Nanobody designs against a putative metal-binding domain

The site is mostly helical, with small and aliphatic side chains lying among polar glutamines, a threonine and a tyrosine. A binder has to cover the nonpolar surface closely without leaving those polar groups buried and unpaired. The target is a putative metal-binding domain-containing protein from Oxalobacteraceae, possibly just one domain of it, and the binder is a 125-residue nanobody. Every structure here is computed, and every verdict on binding comes from a predicted score for the interface, with nothing measured.

Target: MMLRKLSSALAAIFARSAAANPKIACFHCGERVRQKRVVQVVFDGVCRDVCCHGCAAILSTVEQLGQSKQYLAQKQQLD

Starting nanobody: QVQLVESGGGSVQAGGSLRLSCAASGSISSNYLMGWFRQAPGKEREGVAALITSTGIAYYADSVKGRFTVSLDNAKNTVYLQMNSLKPEDTALYYCAAIDLSGRTGPGDYGFQYWGQGTQVTVSA

In silico complex, binder last:
């Protein structure tokens, strides 16, 4: 079938299940991961969601070097 | 699981250059964050530079930007710190450090895991 439709109740259940544990993009690398599996790190005064401890360590090190503003400027240019 | 040995330190006049080496005993595979730190007597240890081995992207403290360059030789498992236009304020014990980016650590601890013994750099006026 080309036209398969979920009932309104089933569609609502699927939407609510996705909203309960949505995929979000890693702040550093952009990889999408489930929200329950994100790692959080404070970067430039803001709590950022990243996909793994490696990305968290990179952000922490960038901040320790005083380069958080340059990091953010470069990231904005790639978006 | 990685041991780091620094070399290349020494004495130099202001304006001079030195290249520090950090040889790793194990593979610093494509998934490490390598860092250079320094500590002058009576001062806190400070970060100098870092390099993501998988991408080659590097970051520098403002005090050394434009003068220092970090690089990687994968074949030799060695990270370098090229220090140009040295100033007396660069005098310090320089440490190489590493984080295994694929490893799992406890919550909230993102610090460097492996450290070398340090190599002394002395810049005279």
């Amino acid at each position: 079938m080309m036209l398969r439709k979920l009932s309104s109740a089933l569609a609502a259940i699927f939407a609510r299940s996705a909203a309960a544990n949505p995929k979000i993009a890693c702040f550093h690398c952009g990889e999408r991961v489930r929200q329950k599996r994100v790692v959080q790190v404070v970067f430039d005064g803001v709590c950022r969601d990243v996909c793994c401890h490696g990305c968290a360590a990179i952000l922490s090190t960038v901040e320790q070097l005083g380069q958080s503003k340059q990091y953010l400027a470069q990231k904005q240019q790639l978006d | 699981q990685v041991q780091l040995v620094e070399s290349g330190g020494g004495s130099v006049q202001a304006g001079g250059s030195l290249r520090l080496s950090c040889a790793a005993s194990g593979s610093i595979s494509s998934n490490y964050l390598m860092g250079w730190f320094r500590q002058a007597p009576g001062k806190e240890r400070e970060g100098v530079a870092a390099l993501i081995t998988s991408t080659g992207i590097a970051y520098y403290a403002d005090s050394v930007k434009g003068r220092f360059t970090v690089s990687l030789d994968n074949a030799k498992n060695t990270v370098y710190l090229q220090m140009n236009s040295l100033k007396p304020e660069d005098t310090a014990l320089y440490y190489c450090a590493a984080i295994d980016l694929s490893g799992r650590t406890g919550p909230g601890d993102y610090g460097f895991q492996y450290w070398g013994q340090g190599t002394q750099v002395t810049v005279s006026a």

Residues are numbered sequentially along each chain, without an antibody numbering scheme. Changes are always to the nanobody, and each design is built on and compared with the parent, the best design so far.

At the start, the nanobody's L33 in CDR1, I52 in CDR2, and I99, L101, Y110 and F112 in CDR3 cover the target from H53 to T61. CDR2 residue Y59 lies against target V62 and Y71. In the framework, the Y60 backbone, D62 and K65 hydrogen-bond to target Q67, with K65 also reaching target Q70.

The first design combines G103->P and F112->Y in CDR3, where the glycine grazes target H53 and the phenylalanine rests on target T61. The pair is predicted to be tolerated. Y112 hydrogen-bonds to the threonine, P103 has no persistent contact, and Y59 leaves target Y71. The new bond brings no net gain, perhaps because it only replaces the water that would otherwise surround the hydroxyls.

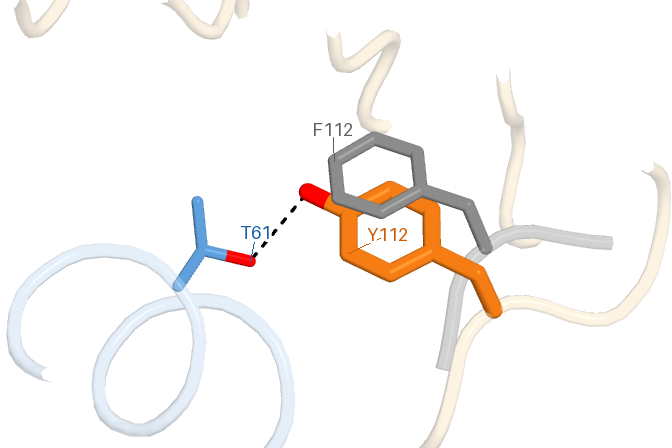
F112->Y beside target T61, with the old side chain in gray, the new one in orange and target residues in blue. Dashes in these pictures mark polar contacts in a single prediction; the text follows the consensus of the predictions, so the two can differ.

G103->P is then made alone, again replacing the glycine that brushes target H53. Predicted affinity is essentially unchanged. The proline lightly touches target C52, so this peripheral position seems to accept a stiffer backbone without profiting from it.

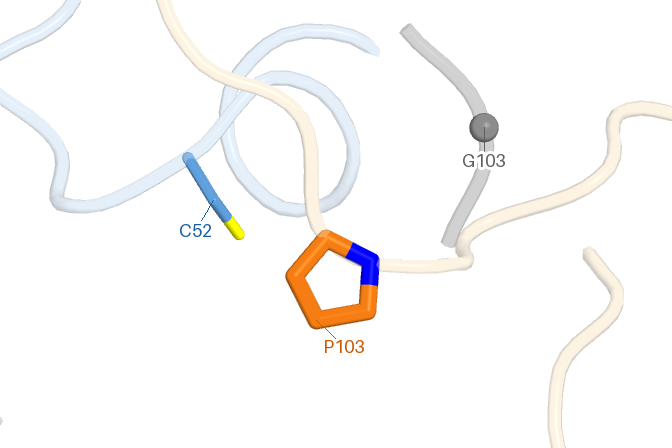
G103->P near target C52, with the old binder laid onto the new pose.

Next, I52->Y replaces the CDR2 residue lying against target I58, and Q113->V replaces a CDR3 residue with no lasting contact. The predicted effect is strongly negative, and the nanobody cannot be placed with confidence. A tyrosine may be too large for the space beside target I58, though the two changes cannot be separated.

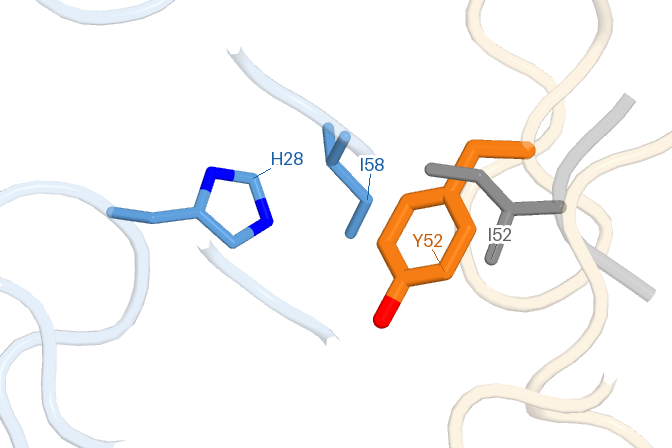
I52->Y with target H28 and I58.

L33->R and F112->A come together. The leucine sits against target I58 and T61, and the phenylalanine shares that threonine. This design is far inferior by the score and has no reliable binding arrangement. Putting a charge against nonpolar surface and removing an aromatic ring could each be responsible.

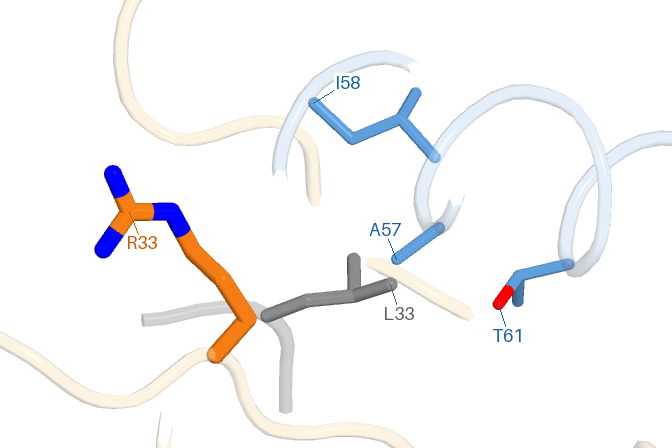
L33->R with target A57, I58 and T61, the variant laid onto the parent's pose.

F112->I, on its own, changes the ring that covers target T61. It is predicted to be severely damaging, leaving the docking uncertain. Since isoleucine is also hydrophobic and tyrosine was accepted, the position probably needs the reach or flat face of a ring.

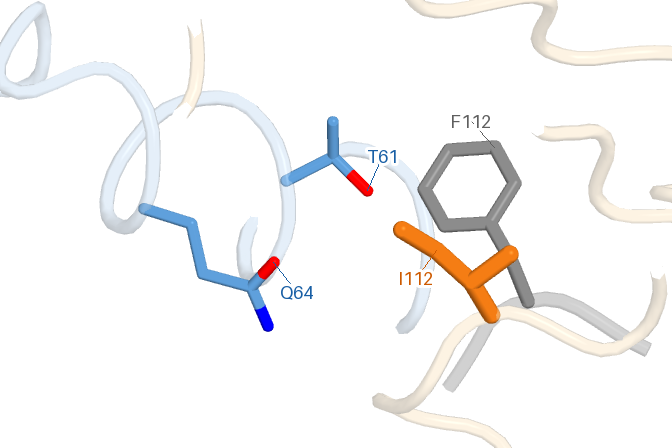
F112->I with target T61 and Q64.

In CDR3, I99->A alters the residue against target A57, and L101->I the one against target G54 and I58. The score puts this design level with the parent. I101 keeps both contacts, while A99 only skims target A57 and the nanobody's L33 now packs there. That neighbour may compensate for the smaller side chain.

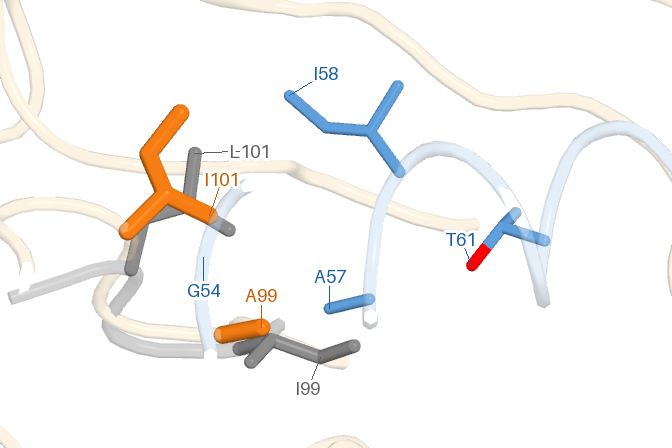
L101->I and I99->A with target G54, A57, I58 and T61.

The same positions now take I99->V and L101->G, again starting from isoleucine on target A57 and leucine on target G54 and I58. Predicted affinity is higher, and this design becomes the parent. V99 holds target A57, whereas G101 makes no sustained contact. CDR1 residue Y32 settles onto target C52, G54 and I58, and Y110 comes away from target H53, A56 and A57. Removing the leucine plausibly opens room for CDR1, but this comparison cannot divide the credit between the changes.

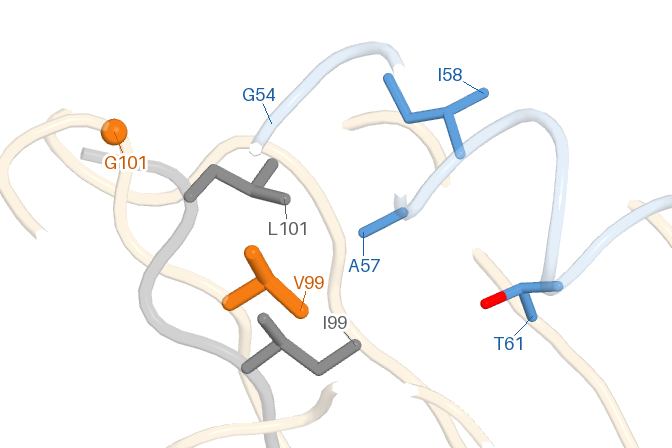
I99->V and L101->G with target G54, A57, I58 and T61.

On this parent, G106->N changes a CDR3 glycine with no regular contact, and F112->Y again changes the ring on target T61. The predicted effect is neutral. N106 finds no steady partner, and Y112 hydrogen-bonds to the threonine as before. Tyrosine has now been accepted in two backgrounds, with no evident benefit in either.

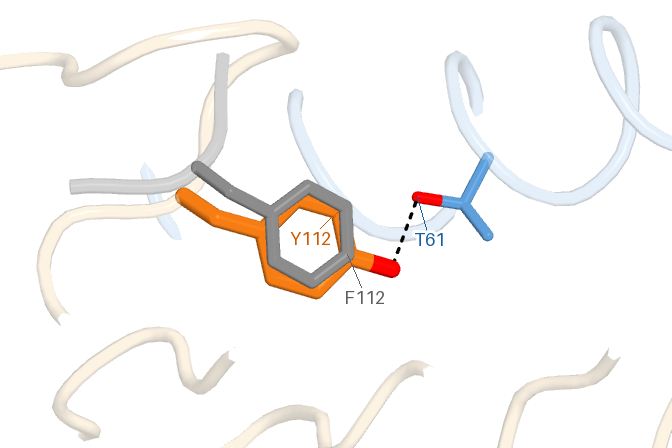
F112->Y beside target T61.

V99->I restores the original residue where valine meets target A57, leaving G101 in place. Predicted affinity is lower. The isoleucine still touches the alanine, but Y110 loses a contact that it makes with target Q64 in the parent. Valine is therefore favored when position 101 is glycine, possibly because one more carbon disturbs the seating of CDR3.

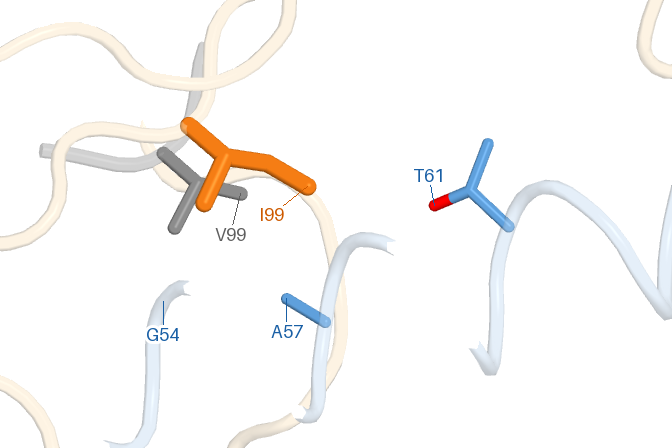
V99->I with target G54, A57 and T61.

Y110->M and F112->W change the CDR3 rings that lie on target Q64 and T61, respectively. Together they are predicted to be very damaging. W112 both packs against the threonine and hydrogen-bonds to it, but M110 hardly reaches the glutamine and Y32 slips off target I58. Either the lost tyrosine or the bulk of tryptophan could be the cause, and the extra hydrogen bond does not rescue the design.

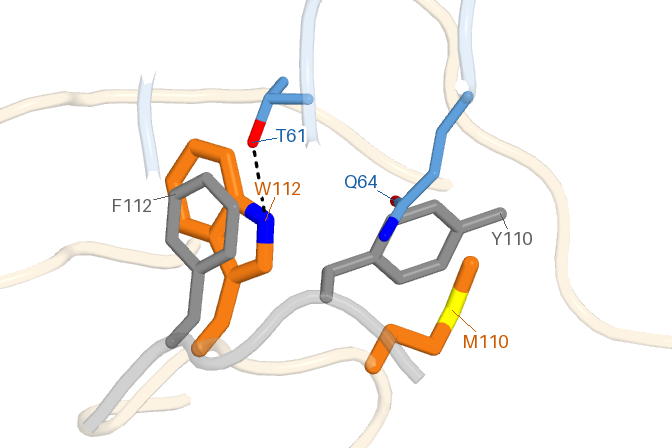
Y110->M and F112->W with target T61 and Q64.

Y32->K replaces the CDR1 ring covering target C52, G54 and I58. The predicted effect is positive, and the lysine is carried forward into a new parent. K32 keeps the cysteine and glycine contacts but gives up the isoleucine. In CDR3, V99 gains target G54, P107 meets target H53, and Y110 leaves target Q64. No salt bridge appears, so the gain may come from a slimmer, flexible chain that lets CDR3 settle against the start of the helix.

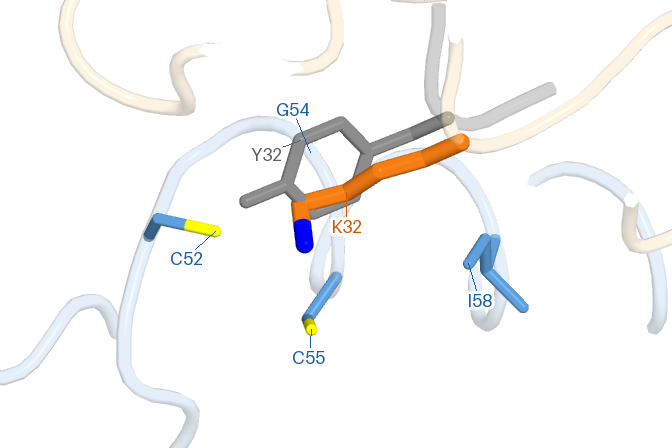
Y32->K with target C52, G54, C55 and I58.

By now Y59 in CDR2 lies against target V62, Q67, Q70 and Y71 and hydrogen-bonds to target Q74. Changing it with Y59->R makes predicted affinity much lower, and no convincing complex emerges. Arginine offers length and hydrogen-bond donors, but its charged, flexible chain probably cannot fill this space as the ring does.

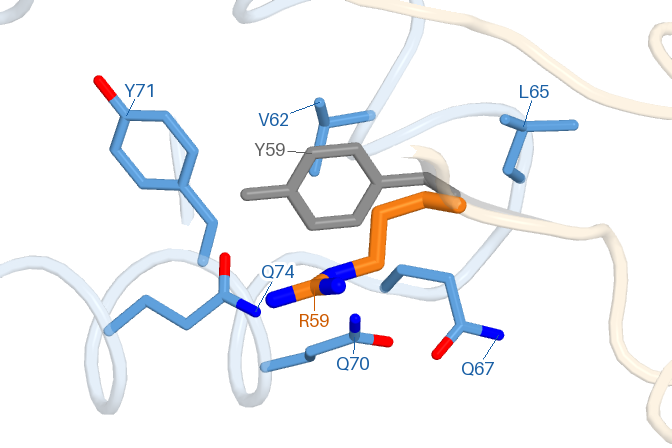
Y59->R with target V62, L65, Q67, Q70, Y71 and Q74, the variant laid onto the parent's pose.

I52->T changes the CDR2 side chain that rests on target I58. By the score, the result is greatly inferior. Threonine keeps the branching but is shorter and polar, and only a faint contact remains. Taken with the earlier tyrosine design, this suggests a need for a nonpolar side chain of about isoleucine's size.

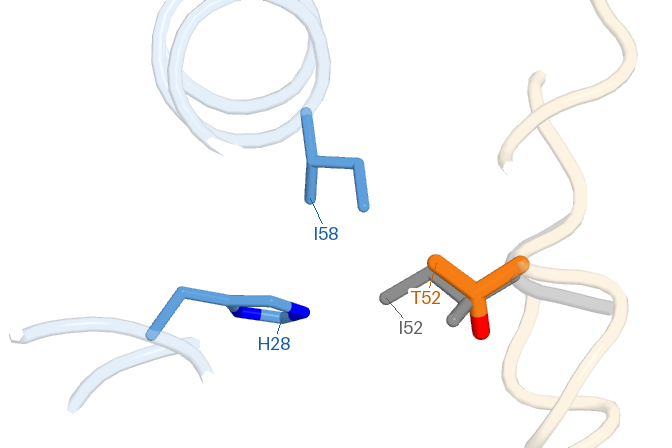
I52->T with target H28 and I58.

T105->S removes a methyl group from a CDR3 residue that just brushes target H53. The change is predicted to be tolerated, and the parent stays. Serine makes the same glancing contact, so the methyl appears to contribute little.

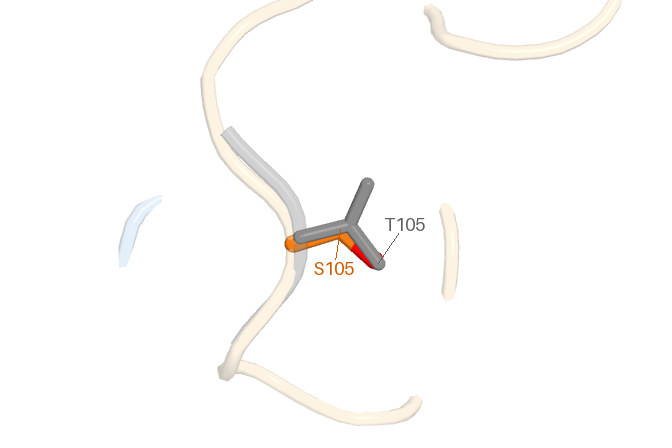
T105->S, with no target residue close enough to be drawn.

A50->N and Y59->V are paired in CDR2. The alanine lightly touches target T61 and L65, while the tyrosine spans target V62, Q67, Q70, Y71 and Q74. Predicted affinity falls steeply. N50 touches as lightly as before, and V59 retains only target V62 and Q67. The nanobody's I57 picks up target Y71 and L78, and I52 reaches target H28, but V99 and P107 lose their contacts. Shrinking the tyrosine may let the binder tilt away from its CDR3 side, although the asparagine could contribute too.

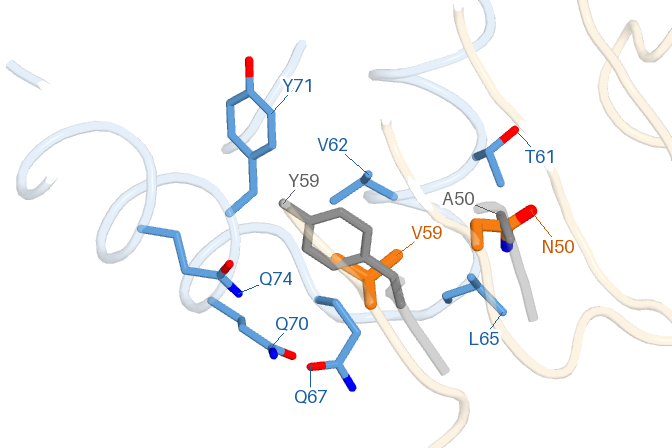
Y59->V and A50->N with target T61, V62, L65, Q67, Q70, Y71 and Q74.

A50->K changes only that alanine at the edge of target T61 and L65. The predicted effect is sharply negative, with no dependable placement of the nanobody. The alanine's light contact may conceal a tight space, with no room for a long, charged side chain.

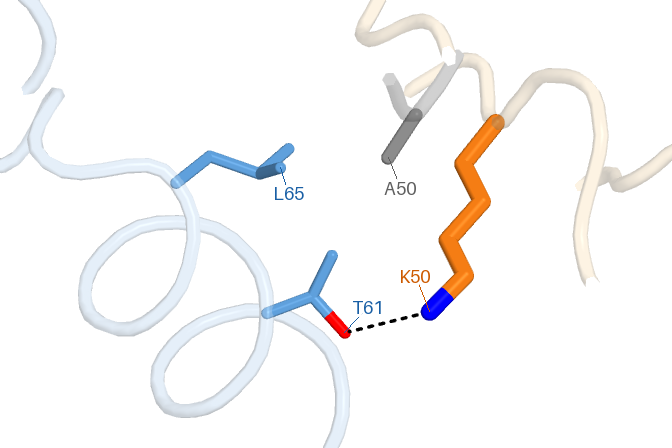
A50->K with target T61 and L65.

Y59->H puts a smaller ring in place of the tyrosine that stretches from target V62 to Q74. This design ranks far below the parent by the score. Histidine keeps target V62, Q67 and Y71 but loses target Q70 and the hydrogen bond to Q74. Elsewhere, Y110 regains target Q64 and P107 leaves target H53. The ring is probably too short to cover the whole patch.

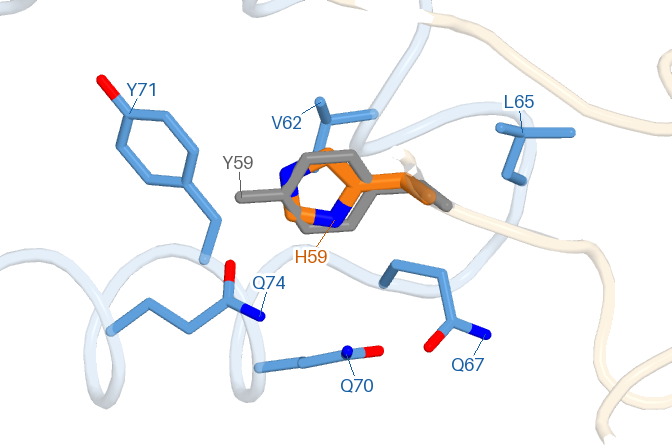
Y59->H with target V62, L65, Q67, Q70, Y71 and Q74.

Y59->W puts a larger ring at that same site, between target V62 and Q74. It is predicted to be highly damaging. Tryptophan keeps the tyrosine's packing partners but hydrogen-bonds to target Q70 instead of Q74, and the binder shifts. Y110 gains target A57, while K32 leaves target C52 and G54 and the Y60 backbone loses its bond to target Q67. The wider ring seems to fit locally at the expense of the rest of the interface.

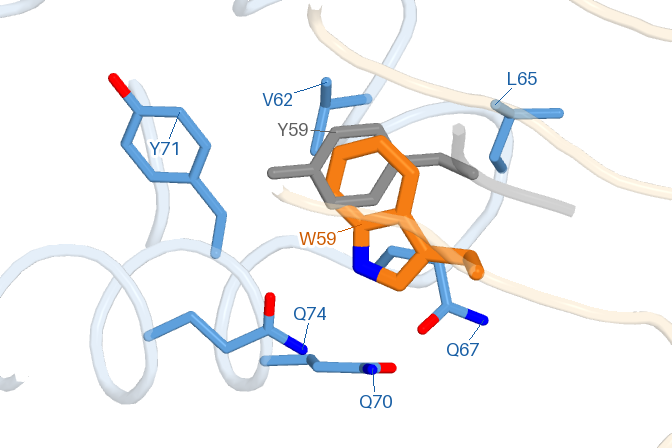
Y59->W with target V62, L65, Q67, Q70, Y71 and Q74.

The best design overall carries Y32->K, I99->V and L101->G. It is far superior to the start by the score, and its interface is predicted with confidence.

Final nanobody: QVQLVESGGGSVQAGGSLRLSCAASGSISSNKLMGWFRQAPGKEREGVAALITSTGIAYYADSVKGRFTVSLDNAKNTVYLQMNSLKPEDTALYYCAAVDGSGRTGPGDYGFQYWGQGTQVTVSA

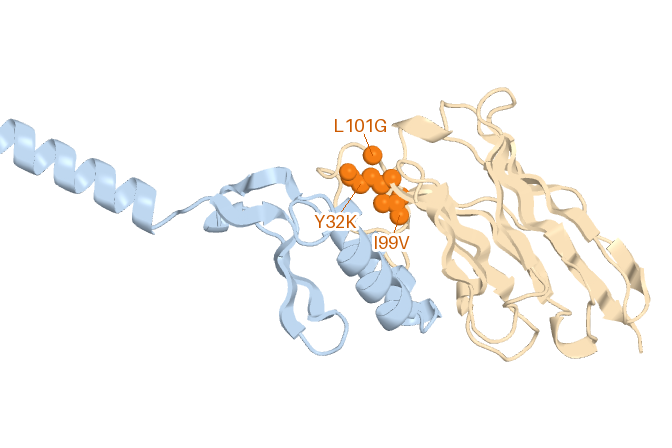
The final complex, with the target in pale blue, the binder in pale orange and the side chains that differ from the start as orange spheres.

Near target C52, G54 and A57, the predictions favor reduced bulk: lysine over tyrosine at nanobody position 32, and valine at 99 alongside glycine at 101, with P107 resting on target H53. Along the helix they favor keeping nonpolar cover, with I52 on target I58, L33 on target I58 and T61, and phenylalanine or tyrosine at 112 on target T61. The evidence for L33 comes only from a paired change. Position 59 favors tyrosine over every alternative tried, probably because it both fills the space by target V62 and Y71 and reaches target Q74. The framework hydrogen bonds from Y60, D62 and K65 to target Q67 remain in the best design, though those residues were never changed.

The predictions argue against a long, charged residue at nanobody position 50, a small polar one at 52, an aliphatic replacement for the ring at 112, and either a smaller or a larger ring at 59. The substitutions tried at peripheral CDR3 positions 103, 105 and 106 appear to matter little. Overall, the predictions favor side chains sized so that the whole interface stays seated, more than they reward an added hydrogen bond.